Scientist: The binder covers a surface of the target, a DUF4426 domain-containing protein from Gammaproteobacteria, made up of several strands and a short helical stretch beside them. The binder itself is a 71-residue minibinder with two helices.

The target sequence is: MKRILFAGLLMLAAATAAAQSGPAQSPQRFGDLLIYHNTFNSSYLQPEIAAAAGLQRGPRQGVVNIAVQRNGADGPEAVDARVEGSVKNLLQQTTPLKFMRIQEQDAVYFVANYSAGQRGLLQFEVRVQAEEGAPVHTLRFQQEFHPDE

The starting binder is: QEEEEEEEEKKKKLFKKFLVEFLRIAMPLKELLNEIFFPEDSKARQRYYQKMIKEAFKYLYEKLLEELKQQ

Co-folded model of the target and the binder:
Amino acid sequence: MKRILFAGLLMLAAATAAAQSGPAQSPQRFGDLLIYHNTFNSSYLQPEIAAAAGLQRGPRQGVVNIAVQRNGADGPEAVDARVEGSVKNLLQQTTPLKFMRIQEQDAVYFVANYSAGQRGLLQFEVRVQAEEGAPVHTLRFQQEFHPDE
Amino acid sequence: QEEEEEEEEKKKKLFKKFLVEFLRIAMPLKELLNEIFFPEDSKARQRYYQKMIKEAFKYLYEKLLEELKQQ
């Protein structure tokens, strides 16, 4: 019951969530594209799951996920893209993100590890190009890393 | 050795499949929580985010274990 309620709530809210303009929003709209971002601690992944995807686990290691969708005749569809980015800490030190493409059936995700050091606000800049020759869209968002120890 | 390596590749593919399902559930979560919580509730929002992510992964891991048992 509780698990079904959580899954139903997530699915329902995603369908009804209103996008708000601004760098922190997810999803962010660029024409017919919707670009989602989210982050989570790498420690939430079981070791074998992380290893299968080539993700590193660590107490100060995060994962950032990017998903691109386009509205189609049958609703939103995942869109393949070129995804690049970087993360900047409060000391203005910038580290590139190495995105890996993960595809299964009709889903495409772009994931990267990032290091948060001790604690602090991280500033992400992600560039997304849906196809060669298309405009490059820039997403900017901030995330504070909270170790779960 | 060749048969053992083939079984390990099959497990990696299954693990990757379940990671994708986790990412699918997590994809809209940030927008959901921003709609429910006021800006001053940032700590509560983060607590629920962590709870929802952990519960989703726990659920999916249990499903993975069930699939491995059937194989």
């Amino acid at each position: 019951m509780k698990r079904i309620l959580f899954a139903g709530l997530l699915m329902l809210a995603a369908a009804t969530a209103a996008a708000q303009s601004g760098p922190a929003q997810s999803p962010q709209r660029f024409g017919d594209l919707l670009i989602y971002h989210n982050t989570f601690n790498s420690s939430y992944l079981q070791p074998e799951i992380a290893a299968a995807a080539g993700l590193q686990r660590g107490p100060r290691q995060g994962v950032v996920n990017i998903a691109v969708q386009r509205n189609g005749a049958d609703g939103p569809e995942a869109v393949d893209a070129r995804v690049e980015g970087s993360v900047k800490n409060l000391l203005q030190q910038t580290t590139p993100l190495k995105f890996m493409r993960i595809q299964e059936q009709d889903a495409v995700y772009f994931v990267a590890n990032y290091s948060a050091g001790q604690r602090g606000l991280l500033q992400f800049e992600v560039r997304v190009q849906a196809e060669e020759g298309a405009p490059v869209h820039t997403l900017r968002f901030q995330q504070e890393f909270h170790p779960d120890e | 050795q060749e048969e053992e390596e083939e079984e390990e590749e099959k497990k990696k593919k299954l693990f990757k499949k379940f990671l994708v399902e986790f990412l699918r559930i997590a994809m809209p979560l940030k927008e959901l929580l921003n709609e429910i919580f006021f800006p001053e509730d940032s700590k509560a929002r983060q607590r629920y985010y962590q709870k929802m992510i952990k519960e989703a992964f726990k659920y999916l891991y249990e499903k993975l274990l069930e699939e491995l048992k059937q194989q």

Colleague: All structures and changes in binding here are predictions, not measurements. Substitutions are always in the binder, and each variant is compared with the current lead, initially the starting design.

Scientist: What does K16N+E62P do?

Colleague: K16, in the first helix, rests on target I102, while E62, in the second, has no lasting target contact. The variant ranks about the same. N16 only grazes target A52, A53 and E104, and binder R24 loses its salt bridge to target D106. A new one between binder K54 and target D148 may compensate.

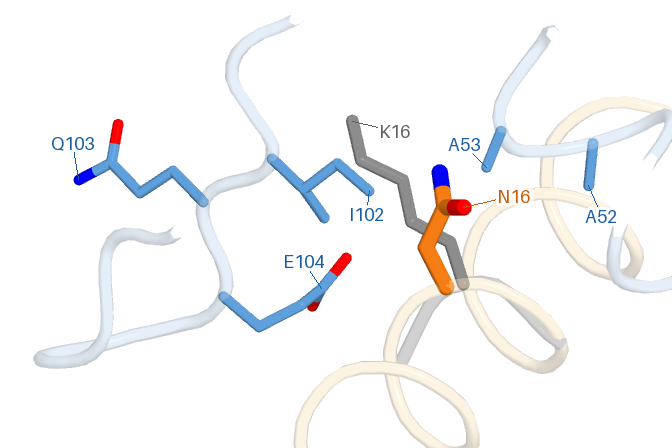
K16N near target A52, A53, I102 and E104, with the old side chain gray, the new one orange and target residues blue. In every panel, a dashed line is a polar contact in that particular model; the text follows the consensus of the predictions, so the two can differ.

Scientist: What about I53N, in the second helix?

Colleague: I53 lies against target Y44. Predicted affinity falls sharply. N53 still reaches Y44, so the likely problem is chemistry: a polar amide is costly to bury and a poor replacement for a hydrocarbon against an aromatic ring.

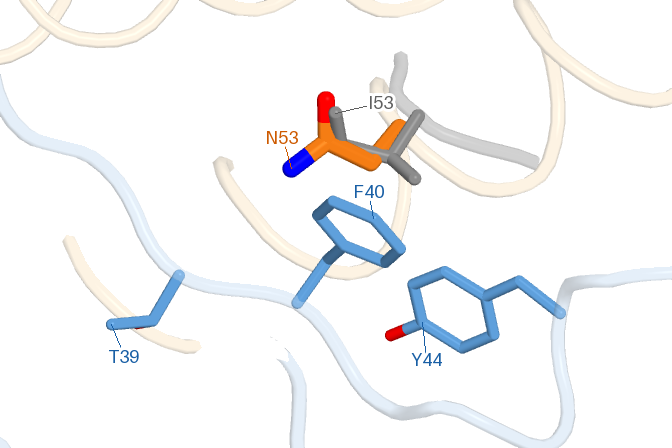
I53N with target T39, F40 and Y44.

Scientist: And L64F, further along that helix?

Colleague: L64 just brushes target I49. Predicted binding is essentially unchanged. F64 makes no persistent target contact, which suggests that this position lies at the fringe.

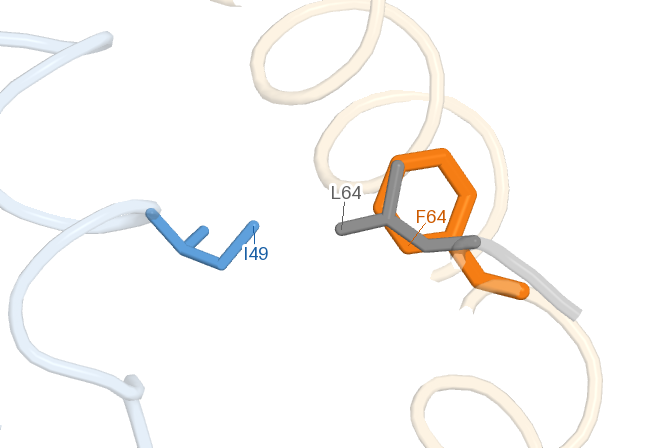
L64F with target I49.

Scientist: How does F15Y+F57M fare?

Colleague: F15 sits against target E48, I49 and A52, and F57 against Y44, L45, Q46 and I49. The pair ranks level with the current lead. Y15 keeps the same partners, while M57 retains only L45 and Q46. Both remain largely nonpolar, which may be enough here.

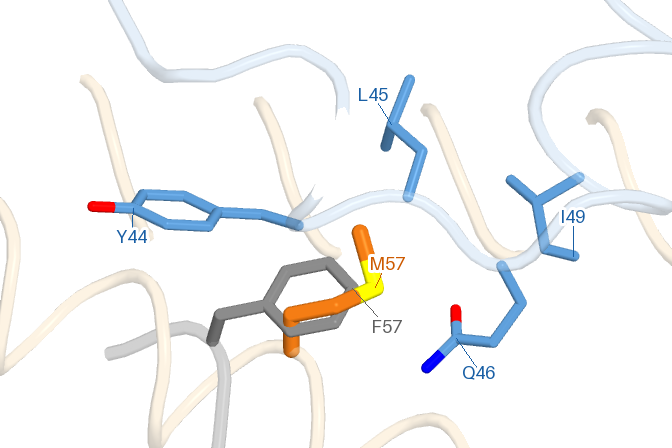
F57M with target Y44, L45, Q46 and I49.

Scientist: What happens with L23F?

Colleague: L23, in the first helix, meets target F40, N65 and Y109 on the strands. The predicted effect is neutral. F23 keeps those neighbours and adds V111, so the site appears to accept a ring without rewarding it.

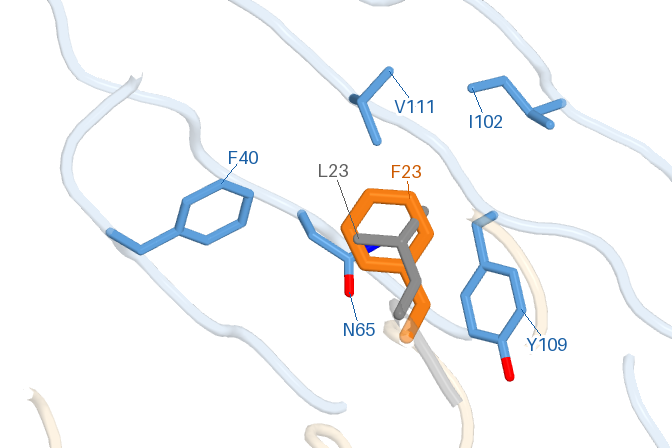
L23F with target F40, N65, Y109 and V111.

Scientist: And L32Y?

Colleague: L32 has only a glancing contact with target L9. The ranking hardly moves. Y32 finds no regular partner on the target, and probably little was at stake.

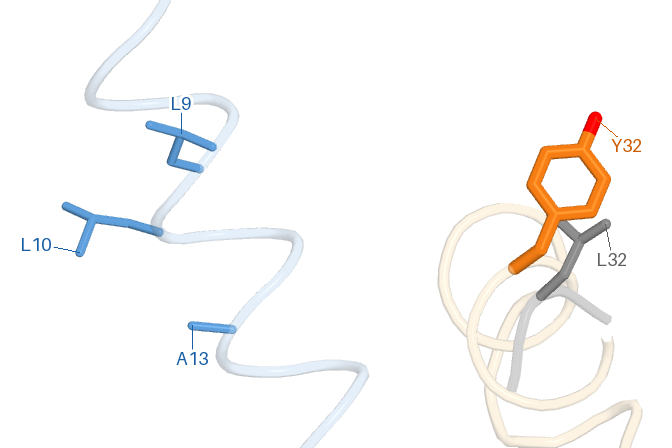
L32Y with target L9, L10 and A13.

Scientist: What about K16E+L29F?

Colleague: K16 leans on target I102, and L29, also in the first helix, has no consistent target contact. This variant is predicted to bind much worse. The binder shifts position, with E16 skimming target A52 and F29 meeting L10, and binder Y49 loses its hydrogen bond to the target's T39 backbone. A negative charge near target E104 could be unfavorable, or the new ring could disturb the fit, but the two effects cannot be separated.

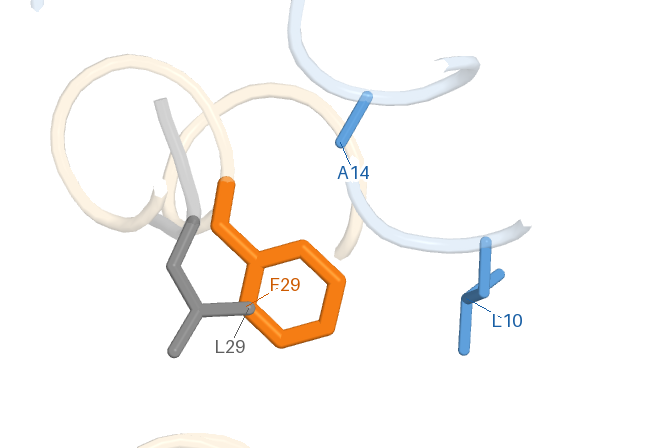
L29F with target L10 and A14.

Scientist: Does K54Q change anything?

Colleague: K54, in the second helix, lies along target Y44. Predicted affinity holds steady. Q54 does the same, so the positive charge seems dispensable.

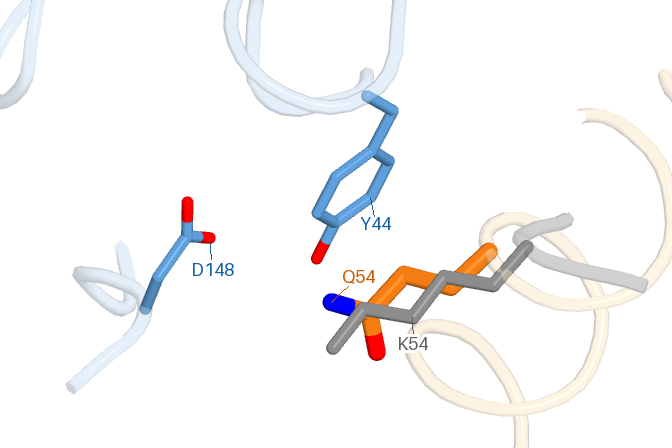
K54Q with target Y44 and D148.

Scientist: And Q46L in the binder?

Colleague: Binder Q46 touches H146 in a target loop. The variant ranks alongside the current lead, still the starting design. L46 keeps that contact, which apparently accepts a polar or a nonpolar side chain.

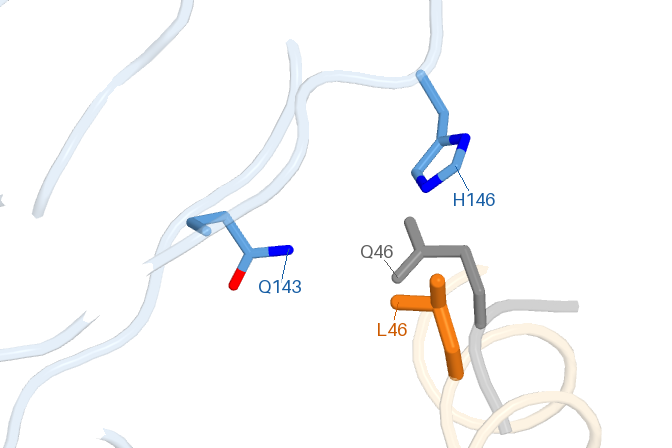
Q46L with target Q143 and H146.

Scientist: What does L19F+F22Y do?

Colleague: Both are in the first helix, where L19 contacts target I49 and F22 contacts target F40. The pair is predicted to strengthen binding and becomes the current lead. F19 reaches L45, I49, A53, L55, I102 and V111, a hydrophobic pocket between the target's helical stretch and its strands. Y22 leaves F40 for L45 and I49 and hydrogen-bonds to target Q46. A fuller pocket and the new bond plausibly outweigh losses such as binder R24's salt bridge, though neither substitution can be credited alone.

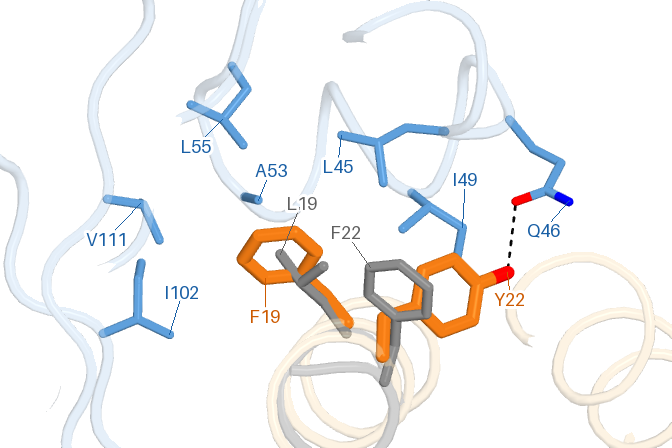
L19F+F22Y with target L45, Q46, I49, A53, L55, I102 and V111.

Scientist: What about F15Y by itself, on this lead?

Colleague: F15 now rests on target E48 and I49. There is no real change in predicted affinity. Y15 touches the same residues, so the ring seems to supply the contact, with little help from the hydroxyl.

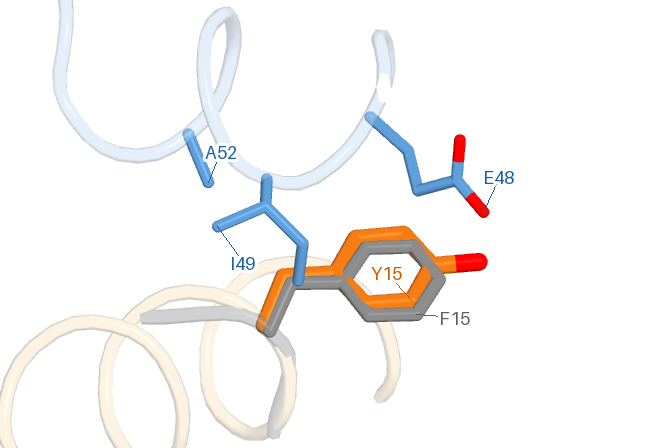
F15Y with target E48, I49 and A52.

Scientist: And V20D?

Colleague: V20, next to F19, sits against target E104 and Y109. The variant ranks lower. D20 stays beside E104 but loses Y109, and binder F19 loses target V111. Placing one carboxylate near another probably causes repulsion, which may also unsettle the neighbouring ring.

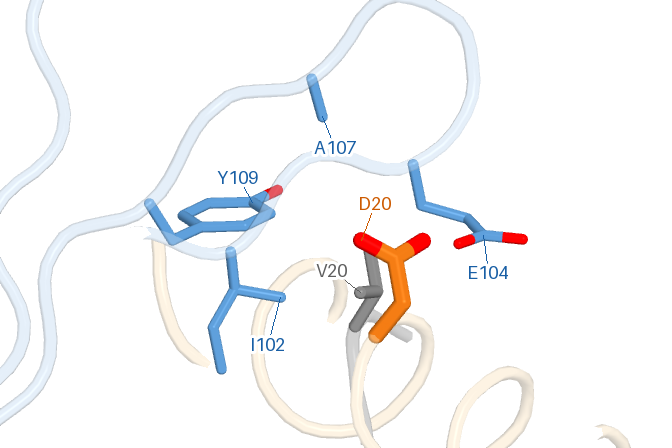
V20D with target I102, E104, A107 and Y109.

Scientist: How does Y49L fare?

Colleague: Y49, in the second helix, lies against target N38 and hydrogen-bonds to the backbone of T39. Predicted affinity rises, and Y49L joins L19F+F22Y in the current lead. L49 gives up that bond and scarcely reaches N38, and binder I53 leaves target Y44. However, the first helix gains hydrogen bonds: a backbone bond between binder A26 and target N38, binder K30 to the target's A24 backbone, and binder N34 to target Q25. The smaller side chain may let that helix settle more closely.

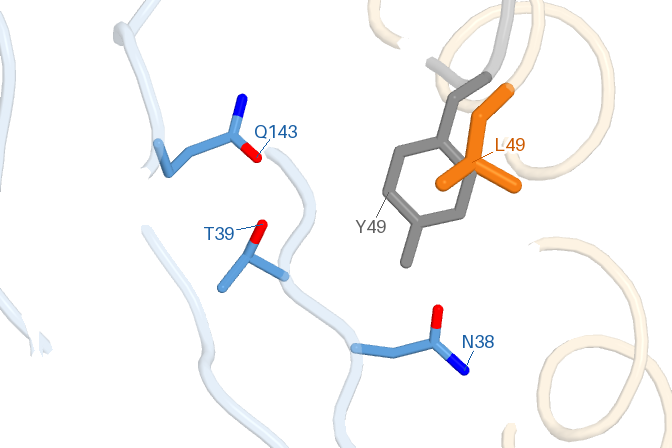
Y49L with target N38, T39 and Q143.

Scientist: What about F15Y+K69A?

Colleague: F15 still meets target E48 and I49, while K69, near the binder's end, has no stable target contact. The predicted effect is negligible. Y15 preserves the ring's contacts and A69 gains none, so the interface looks much as before.

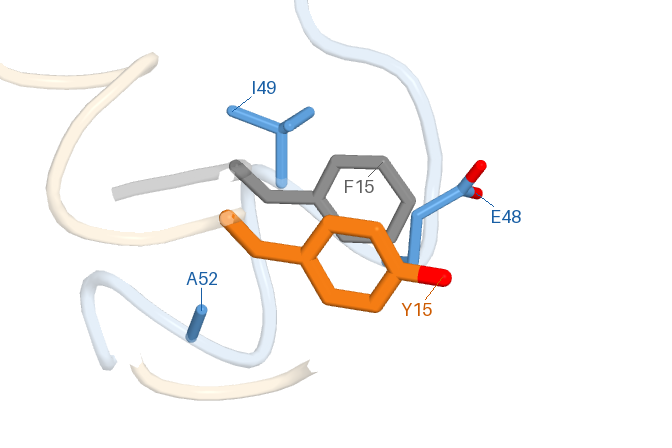
F15Y with target E48, I49 and A52.

Scientist: And V20A?

Colleague: V20 contacts target E104 and Y109. This variant is predicted to bind about as well as the current lead. A20 keeps E104 and loses Y109, and binder N34 loses its bond to target Q25. Since alanine and aspartate both give up Y109, the penalty for V20D more likely comes from its charge.

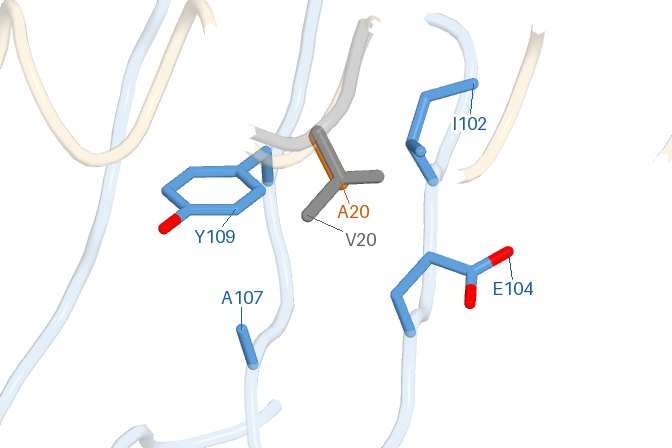
V20A with target I102, E104, A107 and Y109.

Scientist: What happens with P28K+F57M?

Colleague: P28, in the first helix, makes no sustained target contact, and F57 now lies against target F40, Y44 and L45. The ranking stays much the same. K28 has no steady partner either, and M57 keeps the ring's neighbours, again suggesting that methionine can serve here. Binder M27 gains contact with target H37 and N38, perhaps offsetting the lost bonds from K30 to target A24 and N34 to target Q25.

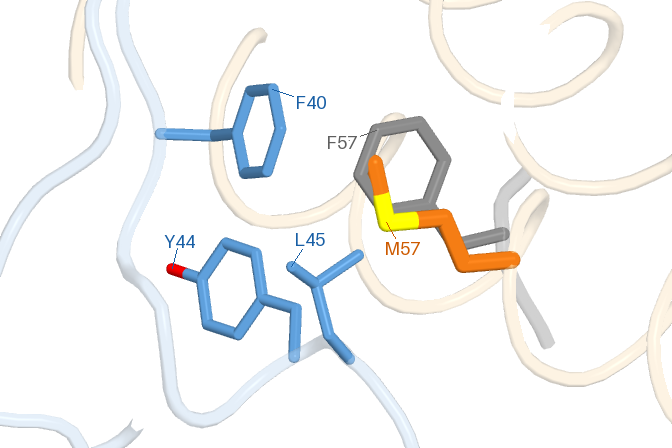
F57M with target F40, Y44 and L45.

Scientist: And L23P?

Colleague: L23 now nestles against target F40, N65, Y109 and V111. The predicted effect is strongly negative. No reliable bound arrangement emerges, so the new contacts are unknown. Proline lacks the backbone hydrogen that a helix needs and probably distorts this central stretch, while also removing leucine's nonpolar reach.

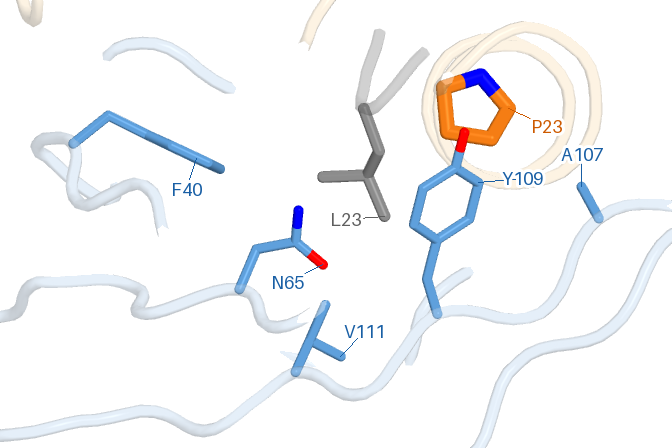
L23P laid onto the earlier design's pose, with target F40, N65, Y109 and V111.

Scientist: What does F15Y alone do with Y49L in place?

Colleague: F15 sits on target E48 and I49. The variant ranks no differently to speak of. Y15 keeps both contacts, so the two rings appear interchangeable.

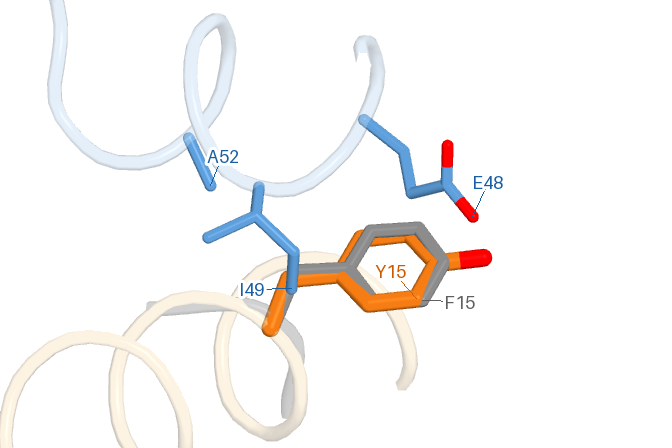
F15Y with target E48, I49 and A52.

Scientist: Which design comes out best overall?

Colleague: The one carrying L19F+F22Y+Y49L. It is predicted to bind far better than the starting design, and its modelled interface is confident.

Its sequence is: QEEEEEEEEKKKKLFKKFFVEYLRIAMPLKELLNEIFFPEDSKARQRYLQKMIKEAFKYLYEKLLEELKQQ

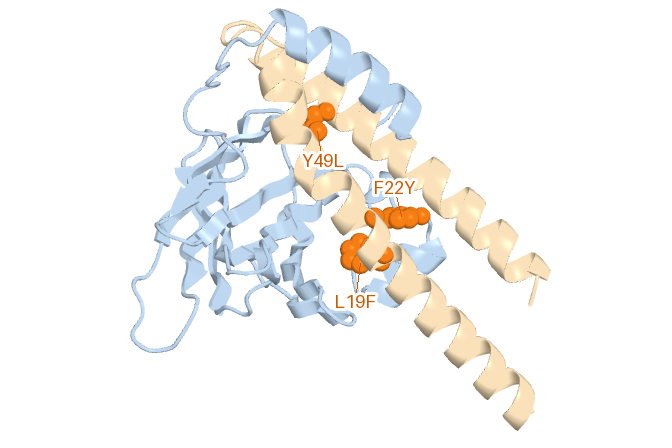
The final complex, with the target pale blue, the binder pale orange and the side chains that differ from the start as orange spheres.

Scientist: So what does this target want from a binder?

Colleague: The predictions favor a nonpolar core edged with hydrogen bonds. In the binder's first helix, they favor F19 in the pocket around target L45, I49, I102 and V111, together with Y22 bonding to target Q46. Position 23 takes leucine or phenylalanine against target F40 and Y109, position 15 takes either phenylalanine or tyrosine, and position 20 suits a small uncharged side chain.

In the second helix, they favor leucine over tyrosine at 49, isoleucine over asparagine at 53, and phenylalanine or methionine at 57, by target F40, Y44 and L45. Binder positions 32, 46, 54 and 64 tolerate the substitutions tried. The predictions argue against aspartate at 20 beside target E104, a polar amide at 53, proline at 23, and the combination K16E+L29F.